The target is an IraD/Gp25-like domain-containing protein from Gammaproteobacteria.

Target sequence: MKYAIRLDGEGRCQTLKEDVLQSLKVLLHTPKGTRIYDPEYGCDAMSYVDRPQWEMSKLMVDITRQVKKYEPRIEMSQIFVVASEMALGQFSIRATFTLLETGEQFREISLL

Starting binder sequence: GEEEEEALYLLSQMDPAALEEGLRFLEERAAGDDDDDDDDDDRYTREEVALMRSNYRQNARQFREVLRRLRRRRRQ

Backbone model:
Amino acid sequence: MKYAIRLDGEGRCQTLKEDVLQSLKVLLHTPKGTRIYDPEYGCDAMSYVDRPQWEMSKLMVDITRQVKKYEPRIEMSQIFVVASEMALGQFSIRATFTLLETGEQFREISLL
Amino acid sequence: GEEEEEALYLLSQMDPAALEEGLRFLEERAAGDDDDDDDDDDRYTREEVALMRSNYRQNARQFREVLRRLRRRRRQ
Repeated sequence: MKYAIRLDGEGRCQTLKEDVLQSLKVLLHTPKGTRIYDPEYGCDAMSYVDRPQWEMSKLMVDITRQVKKYEPRIEMSQIFVVASEMALGQFSIRATFTLLETGEQFREISLL
Repeated sequence: GEEEEEALYLLSQMDPAALEEGLRFLEERAAGDDDDDDDDDDRYTREEVALMRSNYRQNARQFREVLRRLRRRRRQ
């Protein structure tokens, strides 16, 4: 099975973890409606840019929904979103992921 | 655990007045037992709304802890 071509142009992803993390970043950075044949693909995280931290529960549910639908190689748990006060549009997404094929768990902070 | 401690550290970078305002919002939303605005709930299942309320409760707990730590530091 071949993994995706790396976003930095340095060939293909070399591991399942690398491929999954890139898939999640693409999913979360793509506005819904961008893919003509699947307009539900993506995430409207940018609509939360100016909202205070305490309104992030809807974004967290939206992310959970999209990840379950579009990245079936993982199980996601313990997710929360922290908006940065320093930069416009900056979020920290904290989650624990389990790769279903291998059982490896990893924690990711900077999906957006 | 240590993951929660890092989250509390990031929240502690917020302005204390914003933390107090956010805590009031979170407690109000967590205490509600009805659906919110129908327009918002039209896009979410009952299970998703319950998850949002659970997140409001957890987030409120985190805001309370950050404010408690900031007040403790001021006493020293």

The structures and binding effects described here may be plausible, but all were computed and none was measured.

## Round 1

M14F+A18P+Y44K+N55S came out behind the starting binder in the prediction. Neither sequence settled into a reliable position on the target, so there were no contacts to compare. Proline at 18 may have strained the binder's second helix, but it was not tested alone.

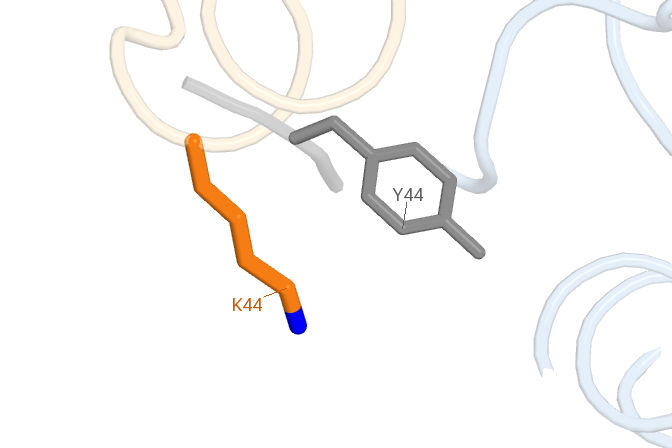
Y44K, with the old binder laid onto the new pose and no target residue near enough to draw; close-ups show old side chains in gray, new ones in orange and target residues in blue. The close-ups each come from a single predicted structure, whose polar contacts are dashed; only those that persist from model to model count as bonds in the text.

## Round 2

E21D left the prediction essentially unchanged. The swap shortened an acidic side chain in helix 2 while keeping its charge, and the binding mode remained uncertain.

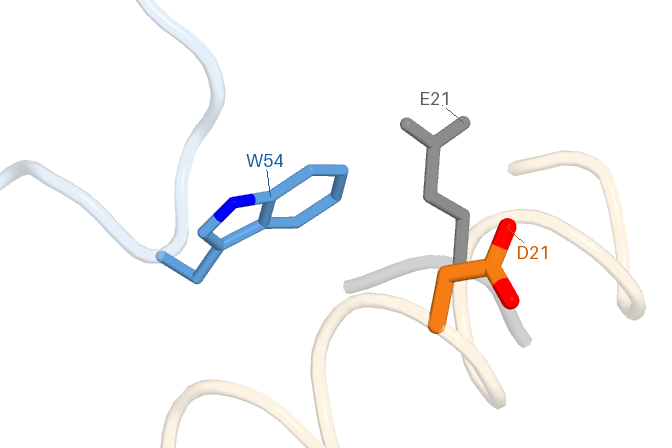
E21D, shown with target W54.

## Round 3

The predicted effect of Y56V was negative. A small, branched side chain replaced an aromatic ring in helix 4, but with neither version convincingly docked, contacts offered no explanation. The starting binder remained the parent sequence.

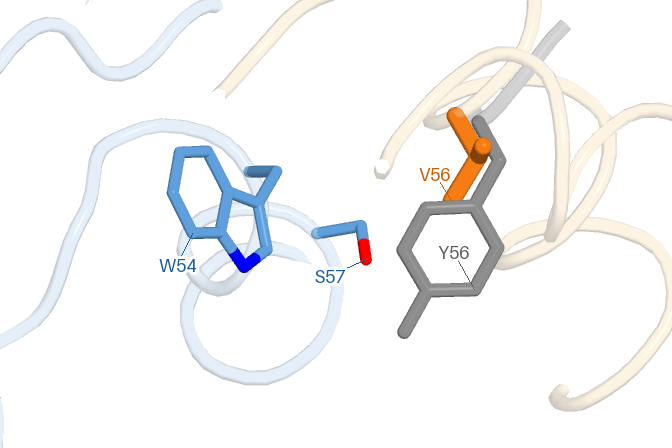
Y56V, shown with target W54 and S57.

## Round 4

E3L+M52L came out far ahead in the prediction and became the parent sequence. A well-defined complex appeared where there had been none. In binder helix 1, L3 lay against target Q78, F80, R94, A95 and R107, on and beside the strands. In helix 4, L52 nestled against S57, K58 and V61 of a target helix.

Leucine favors helices and can cover both hydrophobic side chains and the aliphatic stems of arginine and lysine. That probably suited both patches, although the credit could not be divided between the swaps.

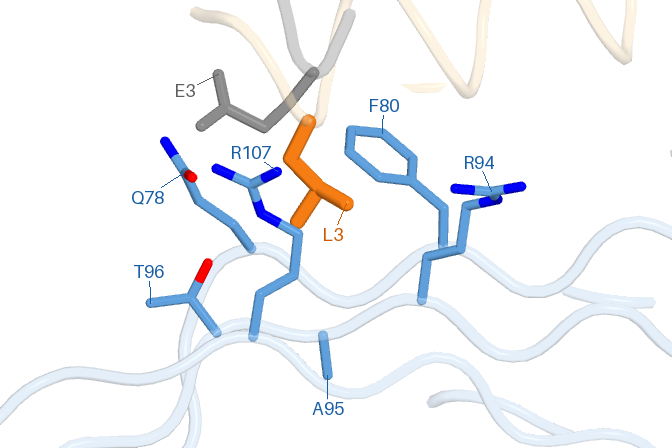
E3L among target Q78, F80, R94, A95, T96 and R107.

## Round 5

With A18I+G22F+L52H+N55H, the design fell far behind in the prediction and lost its defined pose. In the parent sequence, A18 and G22 had only grazed target W54, L52 had sat on the target helix, and N55 had hydrogen-bonded to target S57 while resting against M60. Polar histidine rings may have fitted that helix poorly, or the added bulk in helix 2 may have crowded W54.

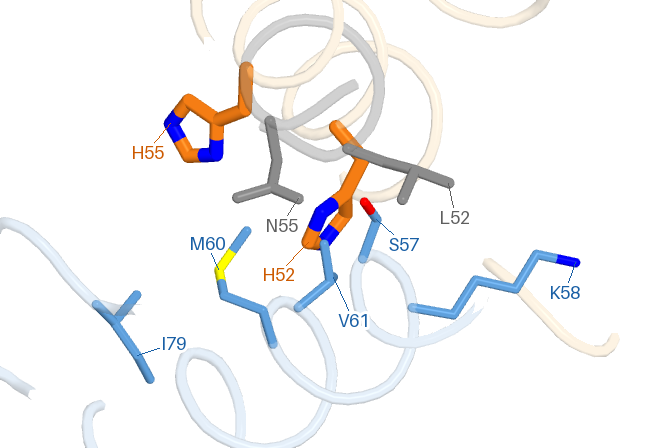
L52H+N55H, laid onto the earlier pose, with target S57, K58, M60, V61 and I79.

## Round 6

T45Y had a strongly negative predicted effect, leaving no dependable complex. The binder's T45, in the loop before helix 4, had merely brushed target R65. So slight a contact did not explain the loss; perhaps threonine helped shape the loop.

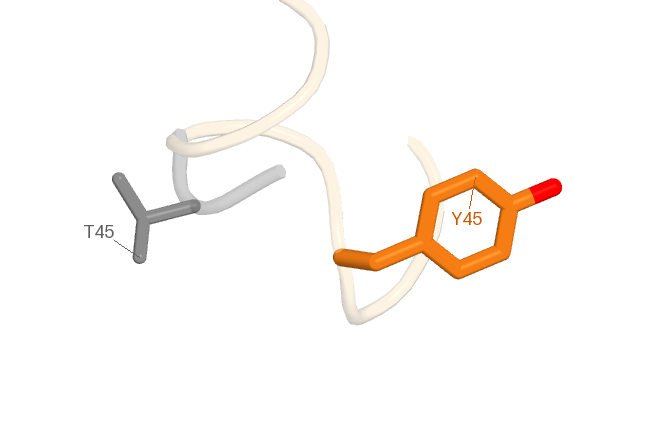
T45Y, laid onto the earlier pose, with no target residue near enough to draw.

## Round 7

E6K+E21M+F25Y+E48A finished far behind in the prediction, without a clear docking position. Binder E6 had formed salt bridges with target R94 and R107, and E48 had paired with target R65 while lying against V61. E21 and F25 had rested on target W54. Reversing one acid and removing another, both facing arginines, seemed the likeliest cause.

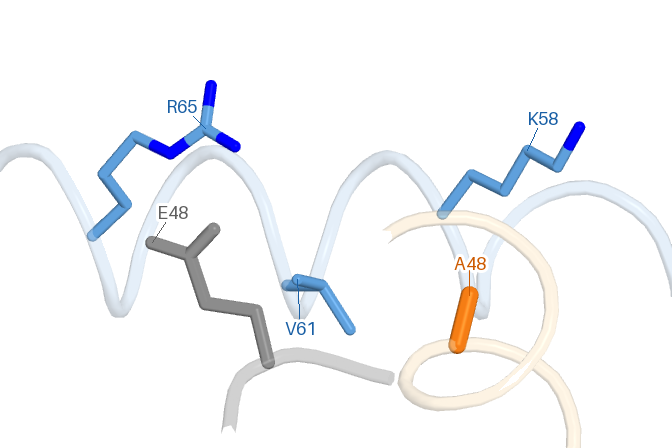
E48A, laid onto the earlier pose, with target K58, V61 and R65.

## Round 8

The predicted effect of L26Y+E48M was also strongly negative, and the pose became uncertain. Binder L26 had leaned on target W54. Methionine at 48 could in principle still cover target V61, but could not replace the salt bridge to R65. With tyrosine arriving alongside it, the cause stayed open.

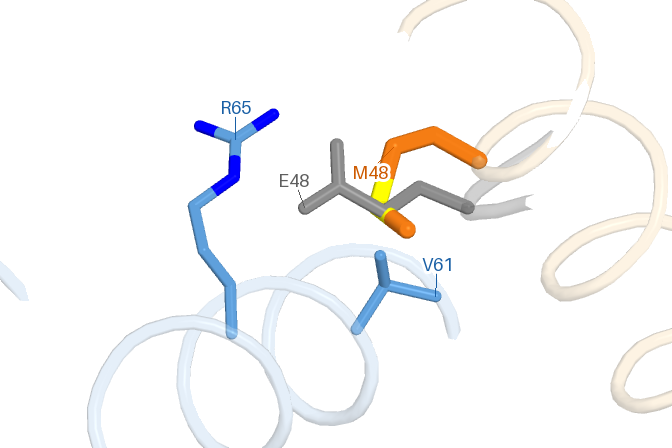
E48M, laid onto the earlier pose, with target V61 and R65.

## Round 9

D41L came out ahead in the prediction and was carried forward. Neither aspartate nor leucine at this helix 3 position made lasting contact with the target. Nearby, however, binder D38 gained a salt bridge to target K58, and D40 came to rest against the same lysine. Interrupting the long run of aspartates may have steadied the helix and positioned the remaining acids.

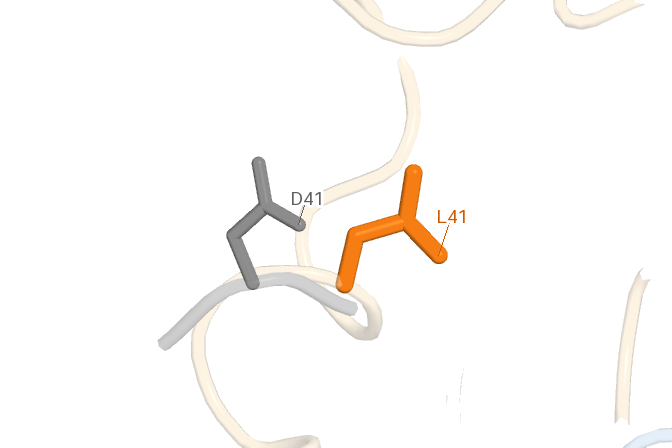
D41L, with no target residue near enough to draw.

## Round 10

M14D+D40G came out behind in the prediction. The binder's loop residue M14 had covered target Q53 and W54, whereas aspartate made no sustained contact. G40 gave up the salt bridge to target K58 and scarcely reached it. Elsewhere, binder L3 took up contact with target F80 as L11 left it, and binder N59 gained a hydrogen bond to target S57. These gains apparently did not offset the lost packing and charge pairing.

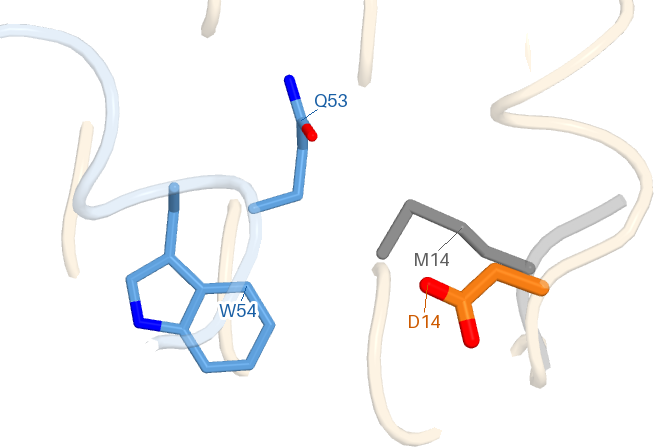
M14D, shown with target Q53 and W54.

## Round 11

For R29D+E48R, the predicted effect was strongly negative, with no trustworthy pose. Binder R29 had been close to target K58, so an acid there might have relieved repulsion. Arginine at 48, however, replaced the partner of target R65 with another positive charge, which probably outweighed any such relief.

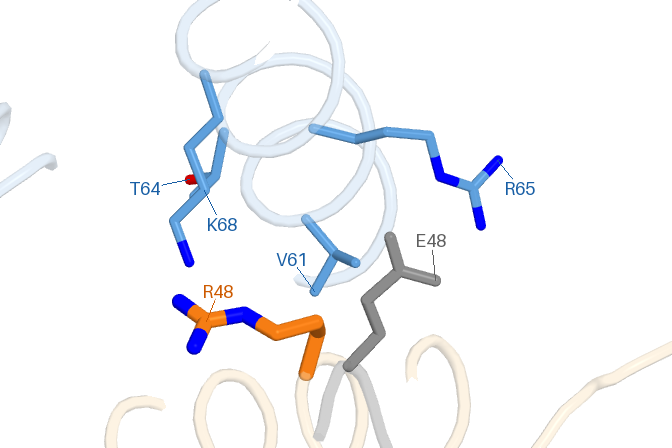
E48R, laid onto the earlier pose, with target V61, T64, R65 and K68.

## Round 12

E48D+N55I landed far behind in the prediction. The complex held together, and D48 still paired with target R65. I55 still lay against target S57 and M60 but lacked asparagine's hydrogen bond to S57. Binder R43 also lost its backbone hydrogen bond to R65, and L51 left M60, while binder L10 reached target R94 and N59 bonded to S57.

The shorter acid may have shifted helix 4, or the lost bond at 55 may have mattered. Either way, keeping the salt bridge was not enough.

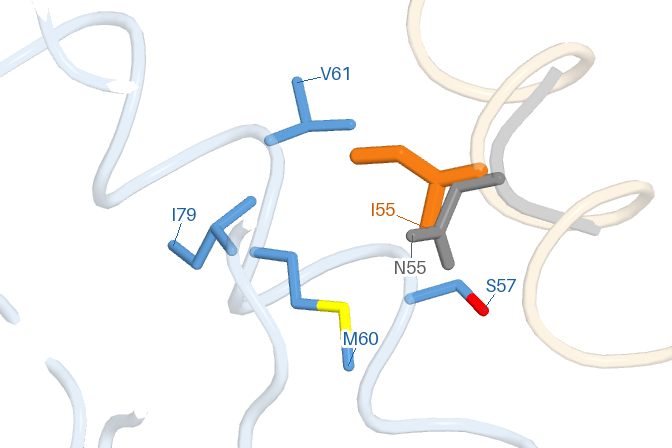
N55I, shown with target S57, M60, V61 and I79.

## Round 13

A7F+A18T+L26Y+L70A had a positive predicted effect and became the parent sequence. Binder A7 had contacted only target F80; the larger F7 spanned F80 and V82, a natural hydrophobic seat for a ring. T18 sat more fully on target W54 than alanine had, Y26 kept leucine's contact with it, and position 70 stayed off the interface.

Binder L3 and E4 also gained contact with F80, and R43 hydrogen-bonded to target Y48. Binder L11 left F80, M14 left W54, and R29 no longer sat near target K58. Fuller coverage of the exposed aromatics was a plausible explanation, though no swap was isolated. The presence of Y26 here pointed toward E48M as the trouble in round 8.

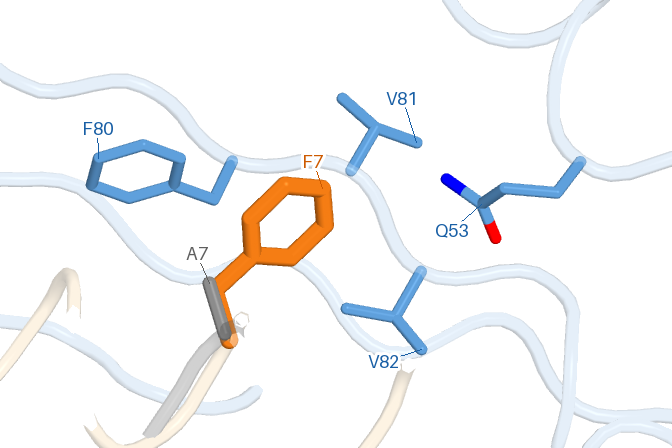
A7F, shown with target Q53, F80, V81 and V82.

## Round 14

L3F+E6V+F25L+E48N dropped far behind in the prediction, and the docking was no longer reliable. The swaps removed the acids paired with target R94, R107 and R65, enlarged the leucine beside target F80, and took a ring away from target W54. Any of these could have contributed.

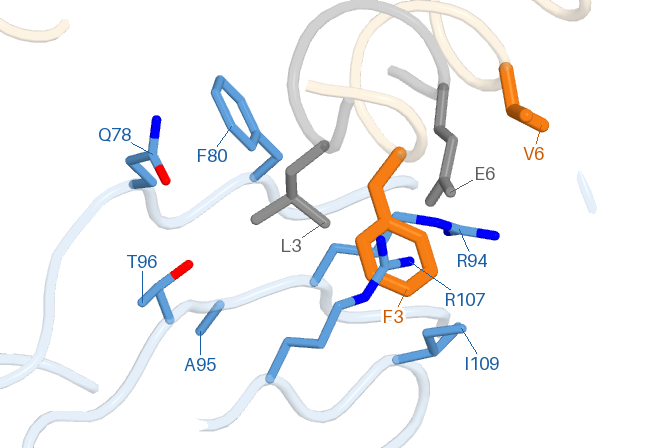
L3F+E6V, laid onto the earlier pose, with target Q78, F80, R94, A95, T96, R107 and I109.

## Round 15

G1S+E21R made no appreciable difference to the prediction and was not kept. S1 added a hydrogen bond to target Q78 where glycine had made no stable contact, and R21 lay on target W54 as glutamate had. Binder M14 reached target M86, while Y44 lost its hydrogen bond to the backbone of target K58. Position 21 seemed to contribute through its aliphatic stem more than its charge.

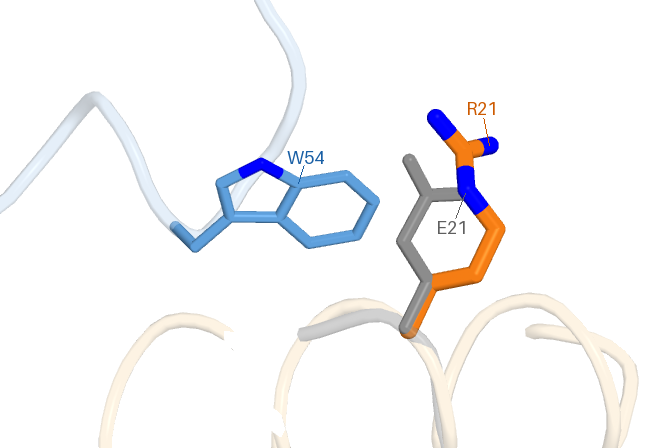
E21R, shown with target W54.

## Round 16

On its own, E48N had a strongly negative predicted effect and left the pose unresolved. Binder E48 had lain across target V61 to form its salt bridge with R65; asparagine is shorter and neutral. This single swap could account for the loss in round 14. Since aspartate had at least preserved a pose, the negative charge appeared important for holding the binder in place.

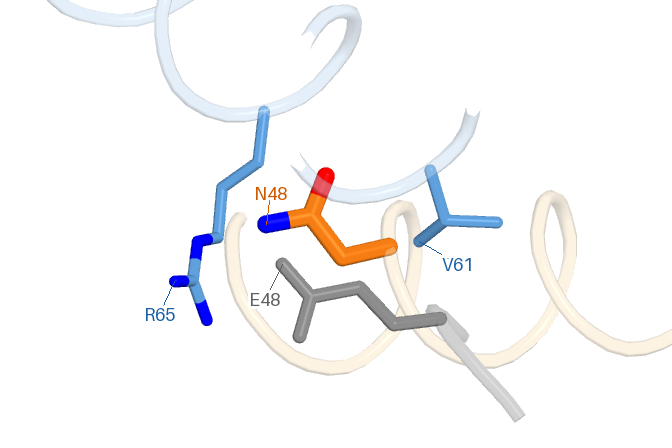
E48N, shown with target V61 and R65.

## Round 17

F7I+E21S came out behind in the prediction. I7 kept contact with target F80 but no longer reached V82, while S21 still touched target W54. Binder L3 and E4 slipped off F80 as L11 returned to it, and T18 left W54. Smaller side chains seemed to cover these patches less well, consistent with a useful role for the ring at 7.

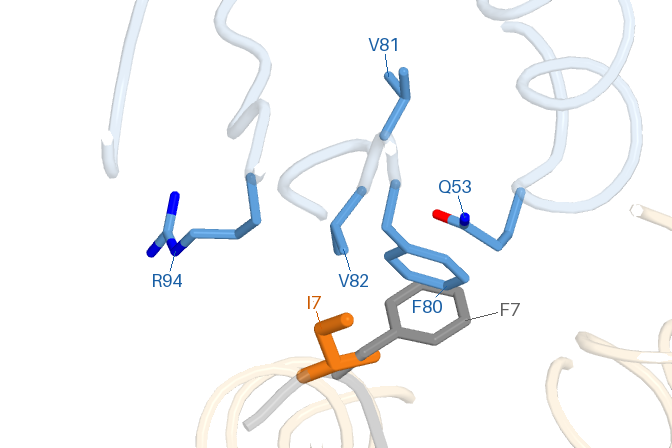
F7I, shown with target Q53, F80, V81, V82 and R94.

## Round 18

The prediction put E21N+E48M+N59L+F63L far behind, with no settled binding mode. Binder E21 had rested on target W54, while N59 and F63 had only skimmed target S57 and Q53, respectively. The loss of E48's salt bridge to target R65 was again the likeliest cause.

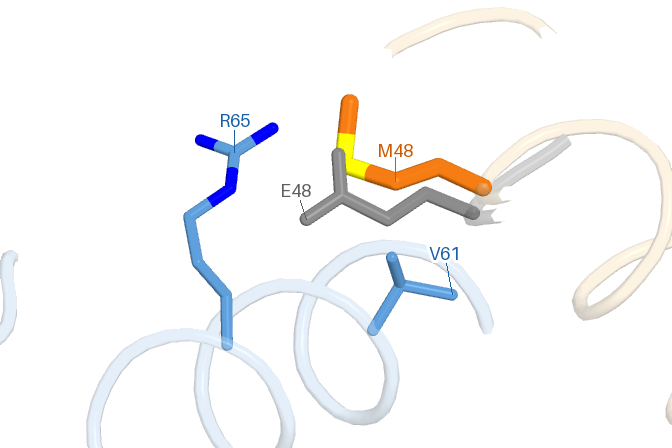
E48M, laid onto the earlier pose, with target V61 and R65.

## Round 19

G22F+L52N had a strongly negative predicted effect, and the defined pose disappeared. Asparagine put a polar amide where binder L52 had covered target S57, K58 and V61. Phenylalanine added bulk where G22 had been just within reach of target W54. Round 5 had also combined G22F with a polar residue at 52, so the two explanations remained entangled.

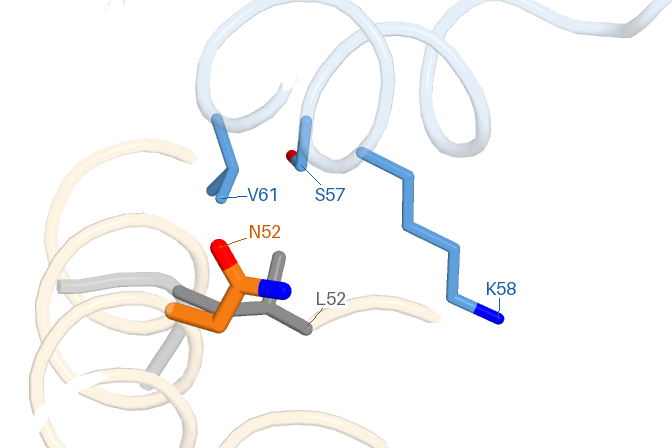
L52N, laid onto the earlier pose, with target S57, K58 and V61.

## What the target wants

The best design was the one from round 13, carrying E3L+A7F+A18T+L26Y+D41L+M52L+L70A. It came out far ahead of the start in the prediction, with a confidently modelled interface.

Final binder sequence: GELEEEFLYLLSQMDPATLEEGLRFYEERAAGDDDDDDDDLDRYTREEVALLRSNYRQNARQFREVLRRARRRRRQ

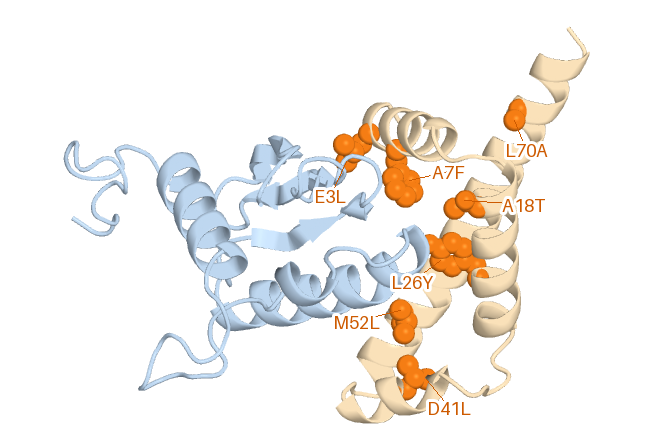
The final complex, with the target in pale blue, the binder in pale orange and side chains that differ from the start as orange spheres.

On the target's strands, the predictions favored hydrophobic side chains from binder helix 1: L3 beside F80, F7 across F80 and V82, and L10 on V82. Binder E2 and E6 supplied acids for the neighboring target arginines. Target W54 was covered by T18, E21, F25 and Y26 from helix 2, with either charge tolerated at 21, and target Q53 by L11 and M14.

Along the target helix, the predictions favored leucines at binder 51 and 52 around target V61, and asparagine at 55 to hydrogen-bond with target S57. Binder D40 paired with target K58, while R43 and Y44 engaged target D62, with leucine preferred to aspartate at nearby position 41. The clearest requirement was glutamate at binder 48, facing target R65: every variant that replaced it fell far behind.

The predictions argued against neutralizing that acid and against tyrosine at 45. On the less certain evidence of combined swaps, they also disfavored shortening or reversing the acid at 48, removing the acids at 6 or 40, shrinking F7, placing an acid at 14 or bulk at 22, and making 52 polar.